How does a small protein get a grip on a helical surface where leucines and aromatic rings lie among lysines and glutamates? Covering greasy side chains is favorable, but stripping water from their charged neighbors has a price. That was the problem posed by a lanthionine synthetase C-like protein from Bacteroidales.

The target sequence was: MKNLFTSHKEELKDLLRYGVLKAEVLENPGLYNGRLGMTILFYEYSRYCDDPLYEQFADEIMDSVLELPNDLSLNFSNGLSGIGWGMAYLLKKGFIEGNMDEILSDIDQKLNKSDLKESDKGYSTYLNMREGKTDNENEILKNIWESCLYHSFLNNLKINI

The starting minibinder, 63 residues with two helices joined by a loop, was: LSEEEELKEEIKELKKMAKIALSLIKEWEESDEEDEEEDIFVQFFMFFLKNNKKDLIKLAKLN

This is the structural model for those sequences.
Amino acid sequence: MKNLFTSHKEELKDLLRYGVLKAEVLENPGLYNGRLGMTILFYEYSRYCDDPLYEQFADEIMDSVLELPNDLSLNFSNGLSGIGWGMAYLLKKGFIEGNMDEILSDIDQKLNKSDLKESDKGYSTYLNMREGKTDNENEILKNIWESCLYHSFLNNLKINI
Amino acid sequence: LSEEEELKEEIKELKKMAKIALSLIKEWEESDEEDEEEDIFVQFFMFFLKNNKKDLIKLAKLN
């Protein structure tokens, strides 16, 4: 049985490397189209290609994500709920190590002081990840990939959008 | 002047990568066999490429 990706493995790796390396490091810390999404992308690529260079990139970006602005939104796409989700994801998958409650304590404190309720979709999605519930994980990962890789390949087409 | 040349080289590289992506999409779409599931990373990347095929075609045609 011929496997498409086995026969084109080097071309696929070149394309993946180009896409990951050309993804911009954004000033926003968030999960979608932001530094945390980029962090997840680099950690996942490092594990896929078994190359610690991309883990080093992810570690550097992660340091900047931990310096959260005081006026960050609370939403999932670009705010604290999504950042919390992403950090819980990275801990669950073993990309980073540590005590989850200690690492997320600042985020939890800010979310607990807010008017957000567990009926909020982004907040509930974050809480579910902390409890190990993964119902939306693949959808969220696809959205992270879409947002990060869009800049790599498609941002230069902005004159056509 | 040097900035303009760097932009032209970047566009040339983007065109090359877009053409590779389109070739992979074509072979993926023409496969008659259901292969064993690839690594989830590759599946998400191919899903992204397929969903943006129209834009990749435009990128491959940049001048």
């Amino acid at each position: 049985m011929k496997n498409l990706f086995t026969s084109h493995k080097e071309e696929l790796k070149d394309l993946l490397r180009y896409g990951v390396l050309k993804a911009e490091v954004l000033e926003n810390p968030g999960l979608y189209n932001g530094r945390l999404g980029m962090t997840i992308l680099f950690y996942e690529y490092s594990r896929y290609c078994d190359d610690p260079l991309y883990e080093q990139f992810a570690d550097e970006i992660m340091d900047s994500v931990l310096e959260l602005p005081n006026d960050l939104s609370l939403n999932f796409s670009n705010g604290l709920s999504g950042i919390g989700w992403g950090m819980a994801y990275l801990l669950k998958k073993g990309f980073i190590e540590g005590n989850m409650d200690e690492i997320l304590s600042d985020i939890d404190q800010k979310l607990n002081k807010s008017d957000l309720k567990e009926s909020d979709k982004g907040y509930s999605t974050y809480l579910n990840m902390r409890e190990g519930k993964t119902d939306n994980e693949n959808e969220i990962l696809k959205n992270i990939w879409e947002s990060c890789l869009y800049h790599s390949f498609l941002n230069n087409l902005k004159i056509n959008i | 002047l040097s900035e303009e040349e760097e932009l032209k080289e970047e566009i040339k590289e983007l065109k090359k990568m877009a053409k590779i992506a389109l070739s992979l999409i074509k072979e993926w779409e023409e496969s008659d066999e259901e292969d064993e599931e690839e690594d989830i990373f590759v599946q998400f990347f191919m899903f992204f490429l397929k969903n943006n095929k129209k834009d990749l075609i435009k990128l491959a045609k940049l001048n």

Every structure and binding effect here was predicted by computer, and none was measured at the bench. At each step a script made mutations in the template, meaning the best design so far.

The first step was Ile20Phe/Glu27Tyr/Phe48Ile/Leu56Trp. On the binder's first helix, Ile20 touched target Glu11 and Leu15, and Glu27 hydrogen-bonded to target His8. On the second, Phe48 lay among target Leu149, Tyr150 and Phe153, while Leu56 grazed target Leu154. The variant ranked worse and had no reliable pose. Losing the Phe48 ring was one plausible cause.

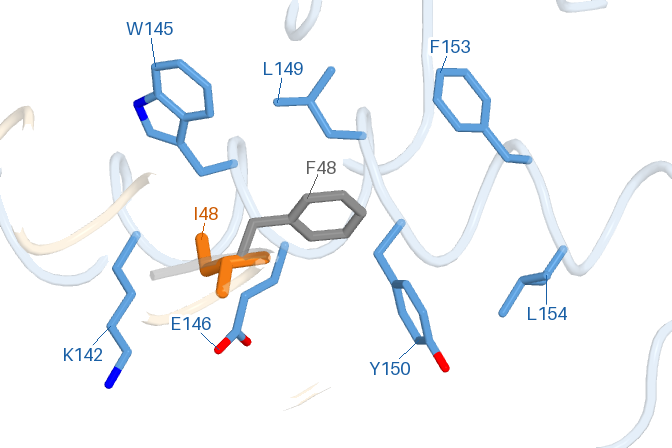
Phe48Ile is shown near target Leu149, Tyr150 and Phe153, with the old side chain gray, the new one orange and target residues blue. In every panel, a dashed line is a polar contact in that particular model; the text counts only contacts that most of the models share.

Next came Glu10Ser/Ala21Gln/Val42Glu/Lys58Leu. Binder Ala21 met target Leu15, and Val42 sat against target Phe5, Leu12 and Tyr48; the other two made only glancing contact. This scored below the template, with no clear placement. A carboxylate in Val42's greasy surroundings may have been costly.

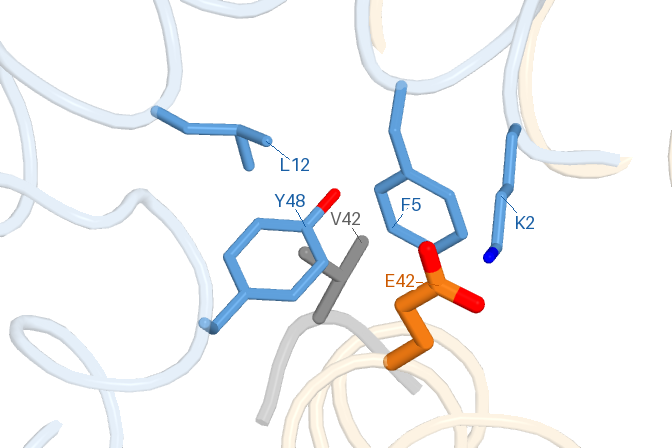
Val42Glu is shown with target Phe5, Leu12 and Tyr48.

Leu56Ala, on its own, shortened the side chain that grazed target Leu154. It was expected to hurt, and the pose became uncertain. Bulk here apparently mattered more than that faint contact suggested.

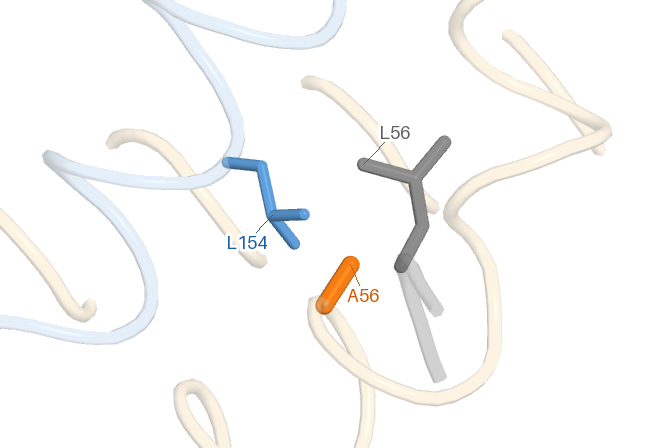
Leu56Ala appears beside target Leu154.

Ala21Leu/Leu24Glu changed two first-helix residues, the alanine touching target Leu15 and the leucine touching target His8 and Leu12. The pair ranked worse and could not be placed reliably. Crowding at position 21 or charge at 24 could have been responsible.

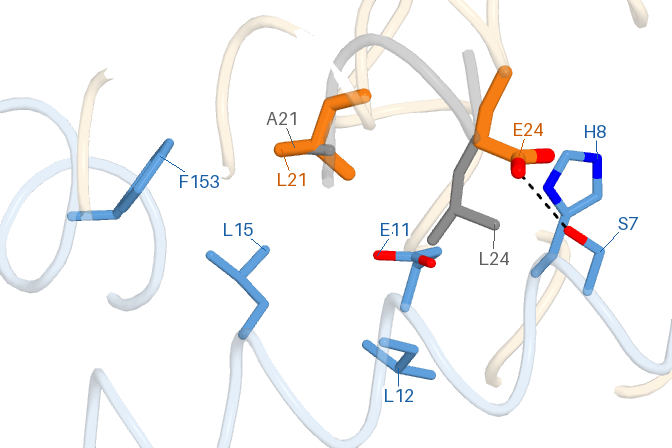
Ala21Leu/Leu24Glu is drawn with target His8, Glu11, Leu12 and Leu15.

In Trp28Tyr/Gln43Lys/Phe44Lys/Met46Phe, the best-connected old residue was Phe44, which lay against target Asn138, Leu141, Lys142 and Trp145. Binder Trp28 touched target Leu4, Met46 touched target Phe5, and Gln43 had no steady partner. The result scored below the template, without a dependable pose. Trading a ring for a positive charge beside target Lys142 may have contributed.

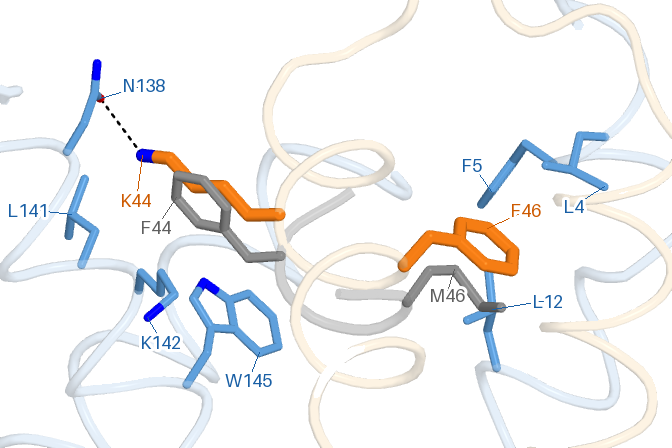
Phe44Lys/Met46Phe is shown with target Phe5, Lys142 and Trp145.

Leu24Ala then trimmed the leucine resting on target His8 and Leu12. It ranked about level, so the template stayed. Alanine still reached both partners, while contacts elsewhere shifted away from target Tyr18 and toward Phe153 and Leu157. A full leucine seemed dispensable here.

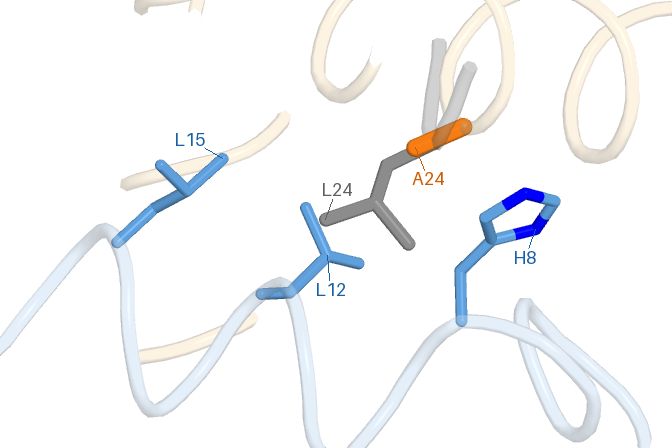
Leu24Ala appears with target His8, Leu12 and Leu15.

Asp35Tyr/Glu38Gln/Phe44Val/Leu62Phe combined three loop mutations with another change to the ring beside target Trp145. Binder Glu38 hydrogen-bonded to target Asn3, Leu62 touched target Leu157, and Asp35 had no lasting contact. The set ranked worse, and its pose was unresolved. Valine may have been too short to stand in for the ring.

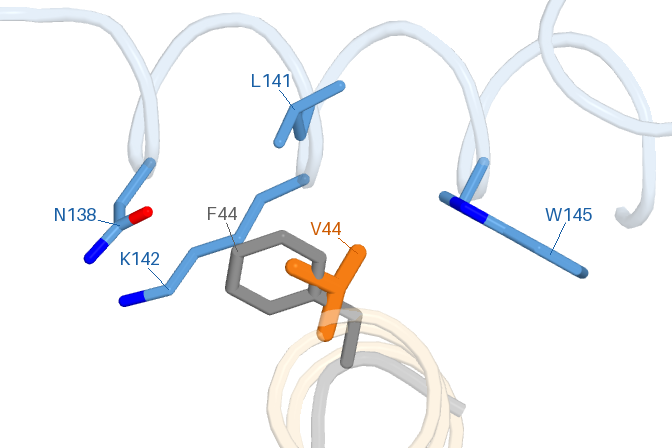
Phe44Val is drawn with target Asn138, Leu141, Lys142 and Trp145.

Leu56Phe returned to the residue that just brushed target Leu154. It scored above the starting design and became the template. The new ring rested on target Phe153, although binder Ala21 lost its contact with target Leu15. Taken with the alanine result, this suggested that position 56 rewarded hydrophobic reach.

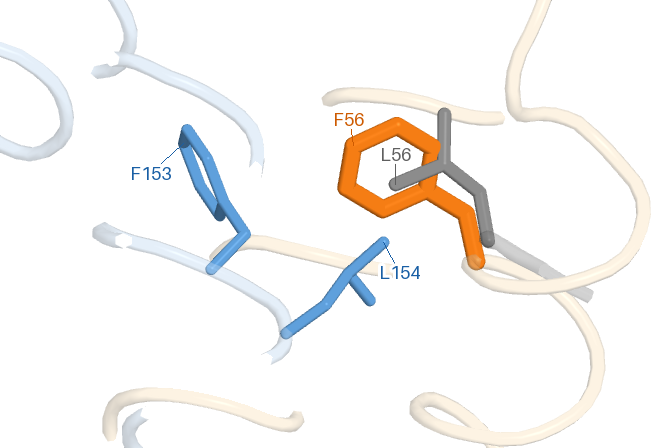
Leu56Phe is shown with target Phe153 and Leu154.

Glu10Arg/Phe41Trp followed. Binder Glu10 had no steady contact, whereas Phe41, early in the second helix, occupied a pocket of target Leu16, Leu41, Glu44, Tyr45, Tyr48 and Trp145. The pair ranked far worse. No trustworthy pose emerged, and this step alone could not separate the larger ring from the reversed charge.

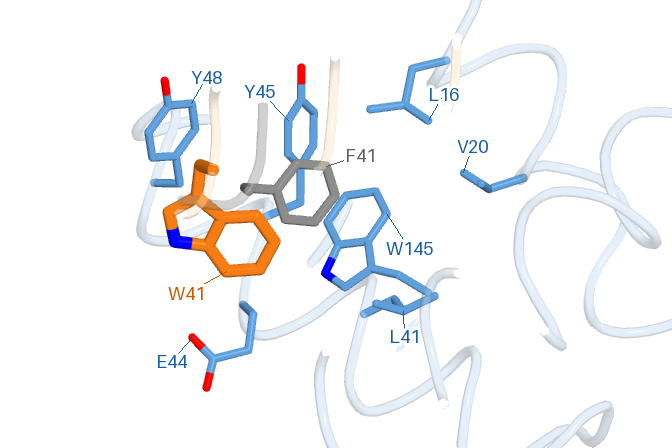
Phe41Trp appears among target Leu16, Tyr45, Tyr48 and Trp145.

Val42Ile added one carbon to a side chain that now touched target Tyr48. It scored about the same and was not kept. Isoleucine also reached target Phe5, but binder Phe41 lost touch with target Leu41, so gain and loss may have canceled.

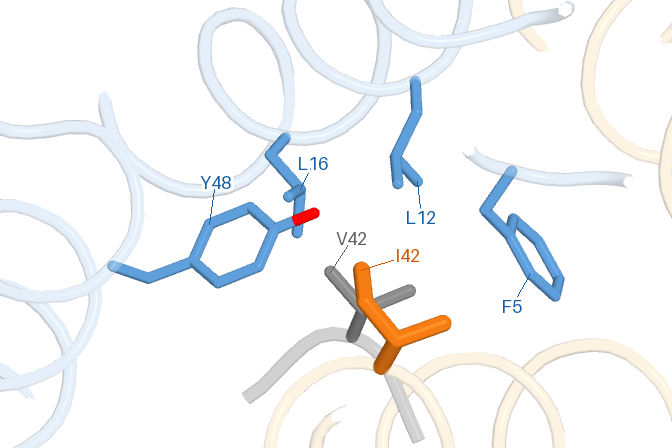
Val42Ile is drawn with target Phe5, Leu12, Leu16 and Tyr48.

Glu27Lys/Glu33Leu/Glu38Lys/Asn52Asp altered the binder's charges. Its Glu27 lay against target Leu4 and His8, Glu33 had no steady partner, Glu38 touched target Phe5, and Asn52 hydrogen-bonded to target Glu146. These mutations were expected to hurt badly, and left no convincing pose. Repulsion between the new aspartate and target Glu146 was one possible reason.

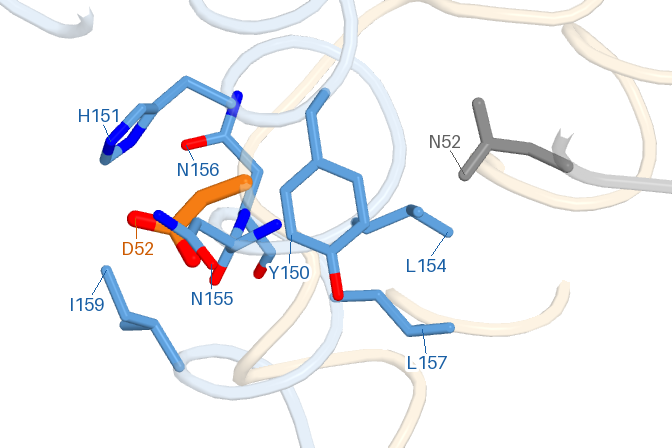
Asn52Asp, laid onto the template's pose, is shown with target Tyr150 and Leu154.

Then came Leu14Ile/Glu27Ile/Phe41Trp/Leu59Ile. Binder Leu14 touched target Tyr18 and Phe153, Glu27 touched target Leu4 and His8, Phe41 sat in its pocket, and Leu59 met target Leu154 and Leu157. This ranked far better, and all four mutations entered the template.

Tryptophan kept the same pocket partners, Ile27 rested on target His8, and the isoleucines at 14 and 59 made only faint contact. In the binder's loop, Glu37 and Asp39 gained salt bridges to target Lys9 and Lys13, respectively. A fuller pocket and these charge pairs might explain the gain, though no mutation was isolated. Tryptophan evidently could fit, so the earlier setback with it probably involved Glu10Arg or the surrounding sequence.

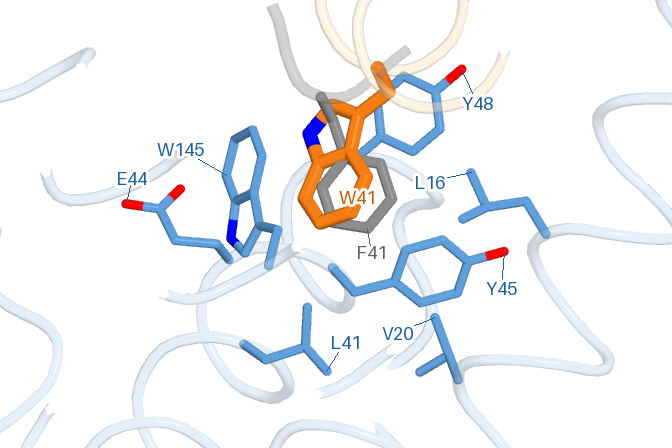
Phe41Trp is shown with target Leu16, Leu41, Glu44, Tyr45, Tyr48 and Trp145.

The next step was Asp39Gln/Phe44Leu/Leu49Gln/Phe56Pro. Binder Asp39 bonded to target Lys13 and Tyr48, Phe44 lay against target Trp145 and its neighbors, Leu49 touched target Leu15, and Phe56 covered target Phe153 and Leu154. The variant scored far below the template, with no settled pose. It removed a charge and considerable hydrophobic surface, and proline may also have disrupted the second helix.

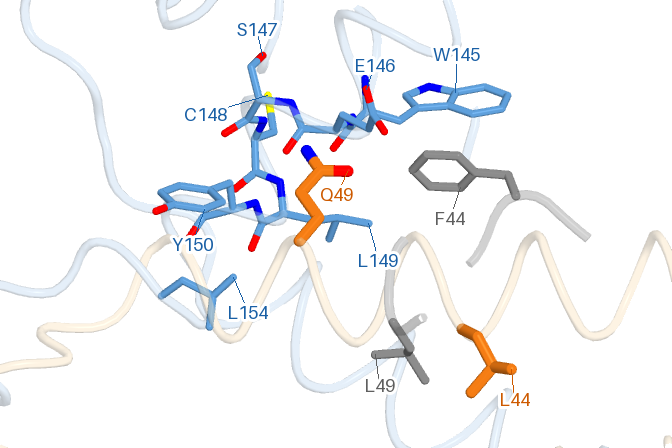
Phe44Leu/Leu49Gln, overlaid on the template's pose, appears with target Trp145, Leu149 and Tyr150.

Val42Tyr replaced a valine that by now sat against target Lys9, Leu12 and Lys13. It ranked far worse. Tyrosine touched target Phe5 and Leu12, and the salt bridge from binder Asp39 to target Lys13 disappeared. The bulky ring probably disturbed the fit of the nearby loop.

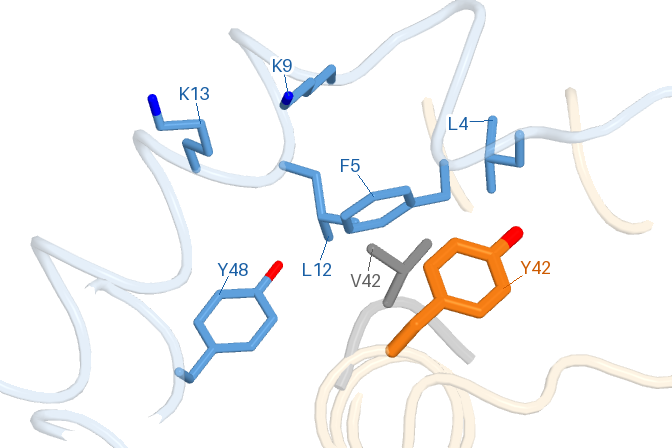
Val42Tyr is drawn with target Phe5, Lys9, Leu12 and Lys13.

Phe48Ile, this time alone, removed the ring lying on target Glu146, Leu149, Tyr150 and Phe153. It was expected to hurt severely, and the binder had no reliable placement. A shorter, branched side chain presumably could not cover that patch as a flat ring did.

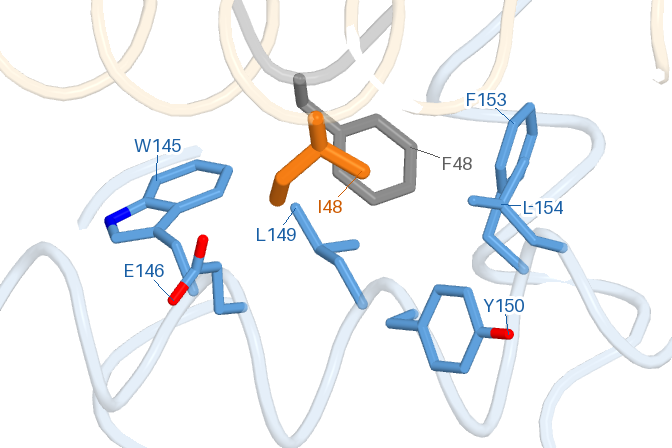
Phe48Ile appears with target Glu146, Leu149, Tyr150 and Phe153.

Glu10Thr/Phe44Val/Phe45Met/Phe47Trp came next. Binder Phe45 spanned target Leu12, Leu15, Leu16, Leu149 and Phe153, and Phe44 still leaned on target Lys142 and Trp145; the other two lacked steady contacts. The combination scored far below the template and gave no clear pose. Losing two adjacent interface rings seemed the likeliest cause.

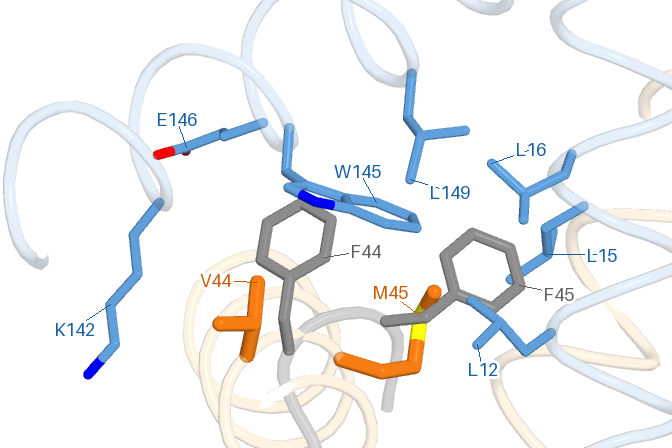
Phe44Val/Phe45Met is shown with target Leu12, Leu15, Leu16, Trp145 and Leu149.

Trp28Tyr/Val42Ile changed a tryptophan touching target Phe5 and Lys9, along with the valine against target Lys9, Leu12 and Lys13. The pair ranked better and became the template. Tyrosine met target Phe5 and Leu12, while isoleucine met target Leu12 and Lys13. Binder Asp55 gained a hydrogen bond to target Tyr150, though Asp39 lost its salt bridge. Packing around target Leu12 may have improved. Val42Ile had been neutral earlier, but on a different template, so the credit could not be divided.

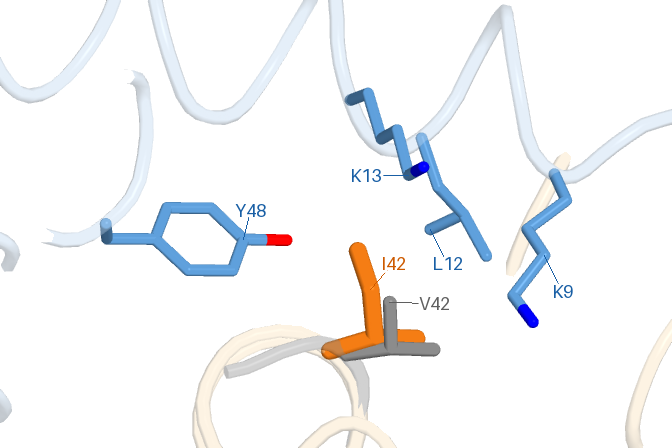
Val42Ile is drawn with target Lys9, Leu12, Lys13 and Tyr48.

Glu10Ala/Leu24Asn/Asp39Asn/Leu62Gln followed. Binder Leu24 touched target His8, Glu11 and Leu12, Asp39 hydrogen-bonded to target Tyr48, and the other two only skimmed the target. This ranked far worse, with an uncertain pose. Since alanine had been tolerated at 24, polarity there was a likelier problem than size, although the lost loop charge could also have mattered.

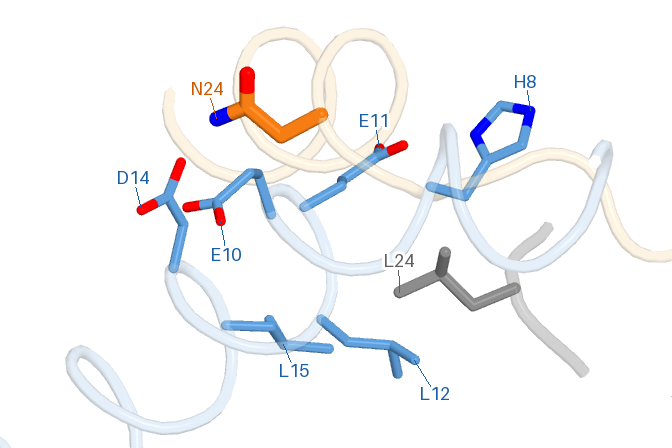
Leu24Asn, placed on the template's pose, appears with target His8, Glu11 and Leu12.

The best design overall therefore carried Leu14Ile/Glu27Ile/Trp28Tyr/Phe41Trp/Val42Ile/Leu56Phe/Leu59Ile. It ranked far better than the start, and its interface was predicted with confidence.

Its sequence was: LSEEEELKEEIKEIKKMAKIALSLIKIYEESDEEDEEEDIWIQFFMFFLKNNKKDFIKIAKLN

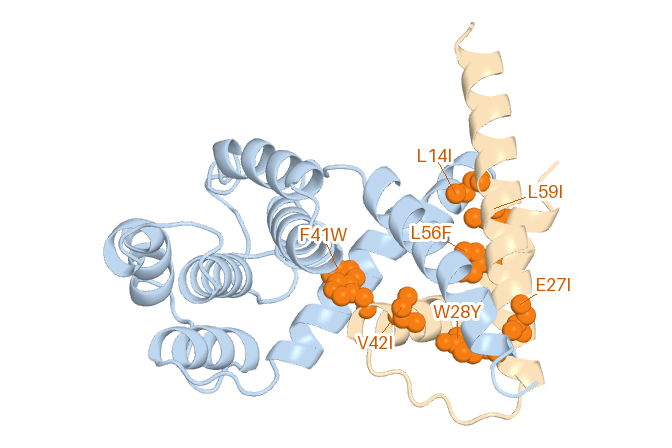
The final complex is shown with the target pale blue, the binder pale orange and the side chains that differ from the start as orange spheres.

So what did this target want? The predictions favored an aromatic face on the binder's second helix: Trp41 in the pocket by target Tyr45 and Tyr48, Phe44 against target Trp145, Phe45 across the target's leucines, and Phe48 and Phe56 around target Phe153. Single mutations supported the rings at 48 and 56, while the case for the others rested on contacts and combined mutations.

Around that face, the predictions favored valine or isoleucine at binder position 42, a nonpolar residue at 24, and Ile27 and Tyr28 against the target's first helix. The best design also kept an acidic loop near target Lys9 and Tyr48, and a neutral Asn52. The clearest things to avoid were isoleucine at 48, alanine at 56 and tyrosine at 42. Less directly, the predictions argued against removing the rings at 44 and 45, or placing charged or polar side chains against target Leu12.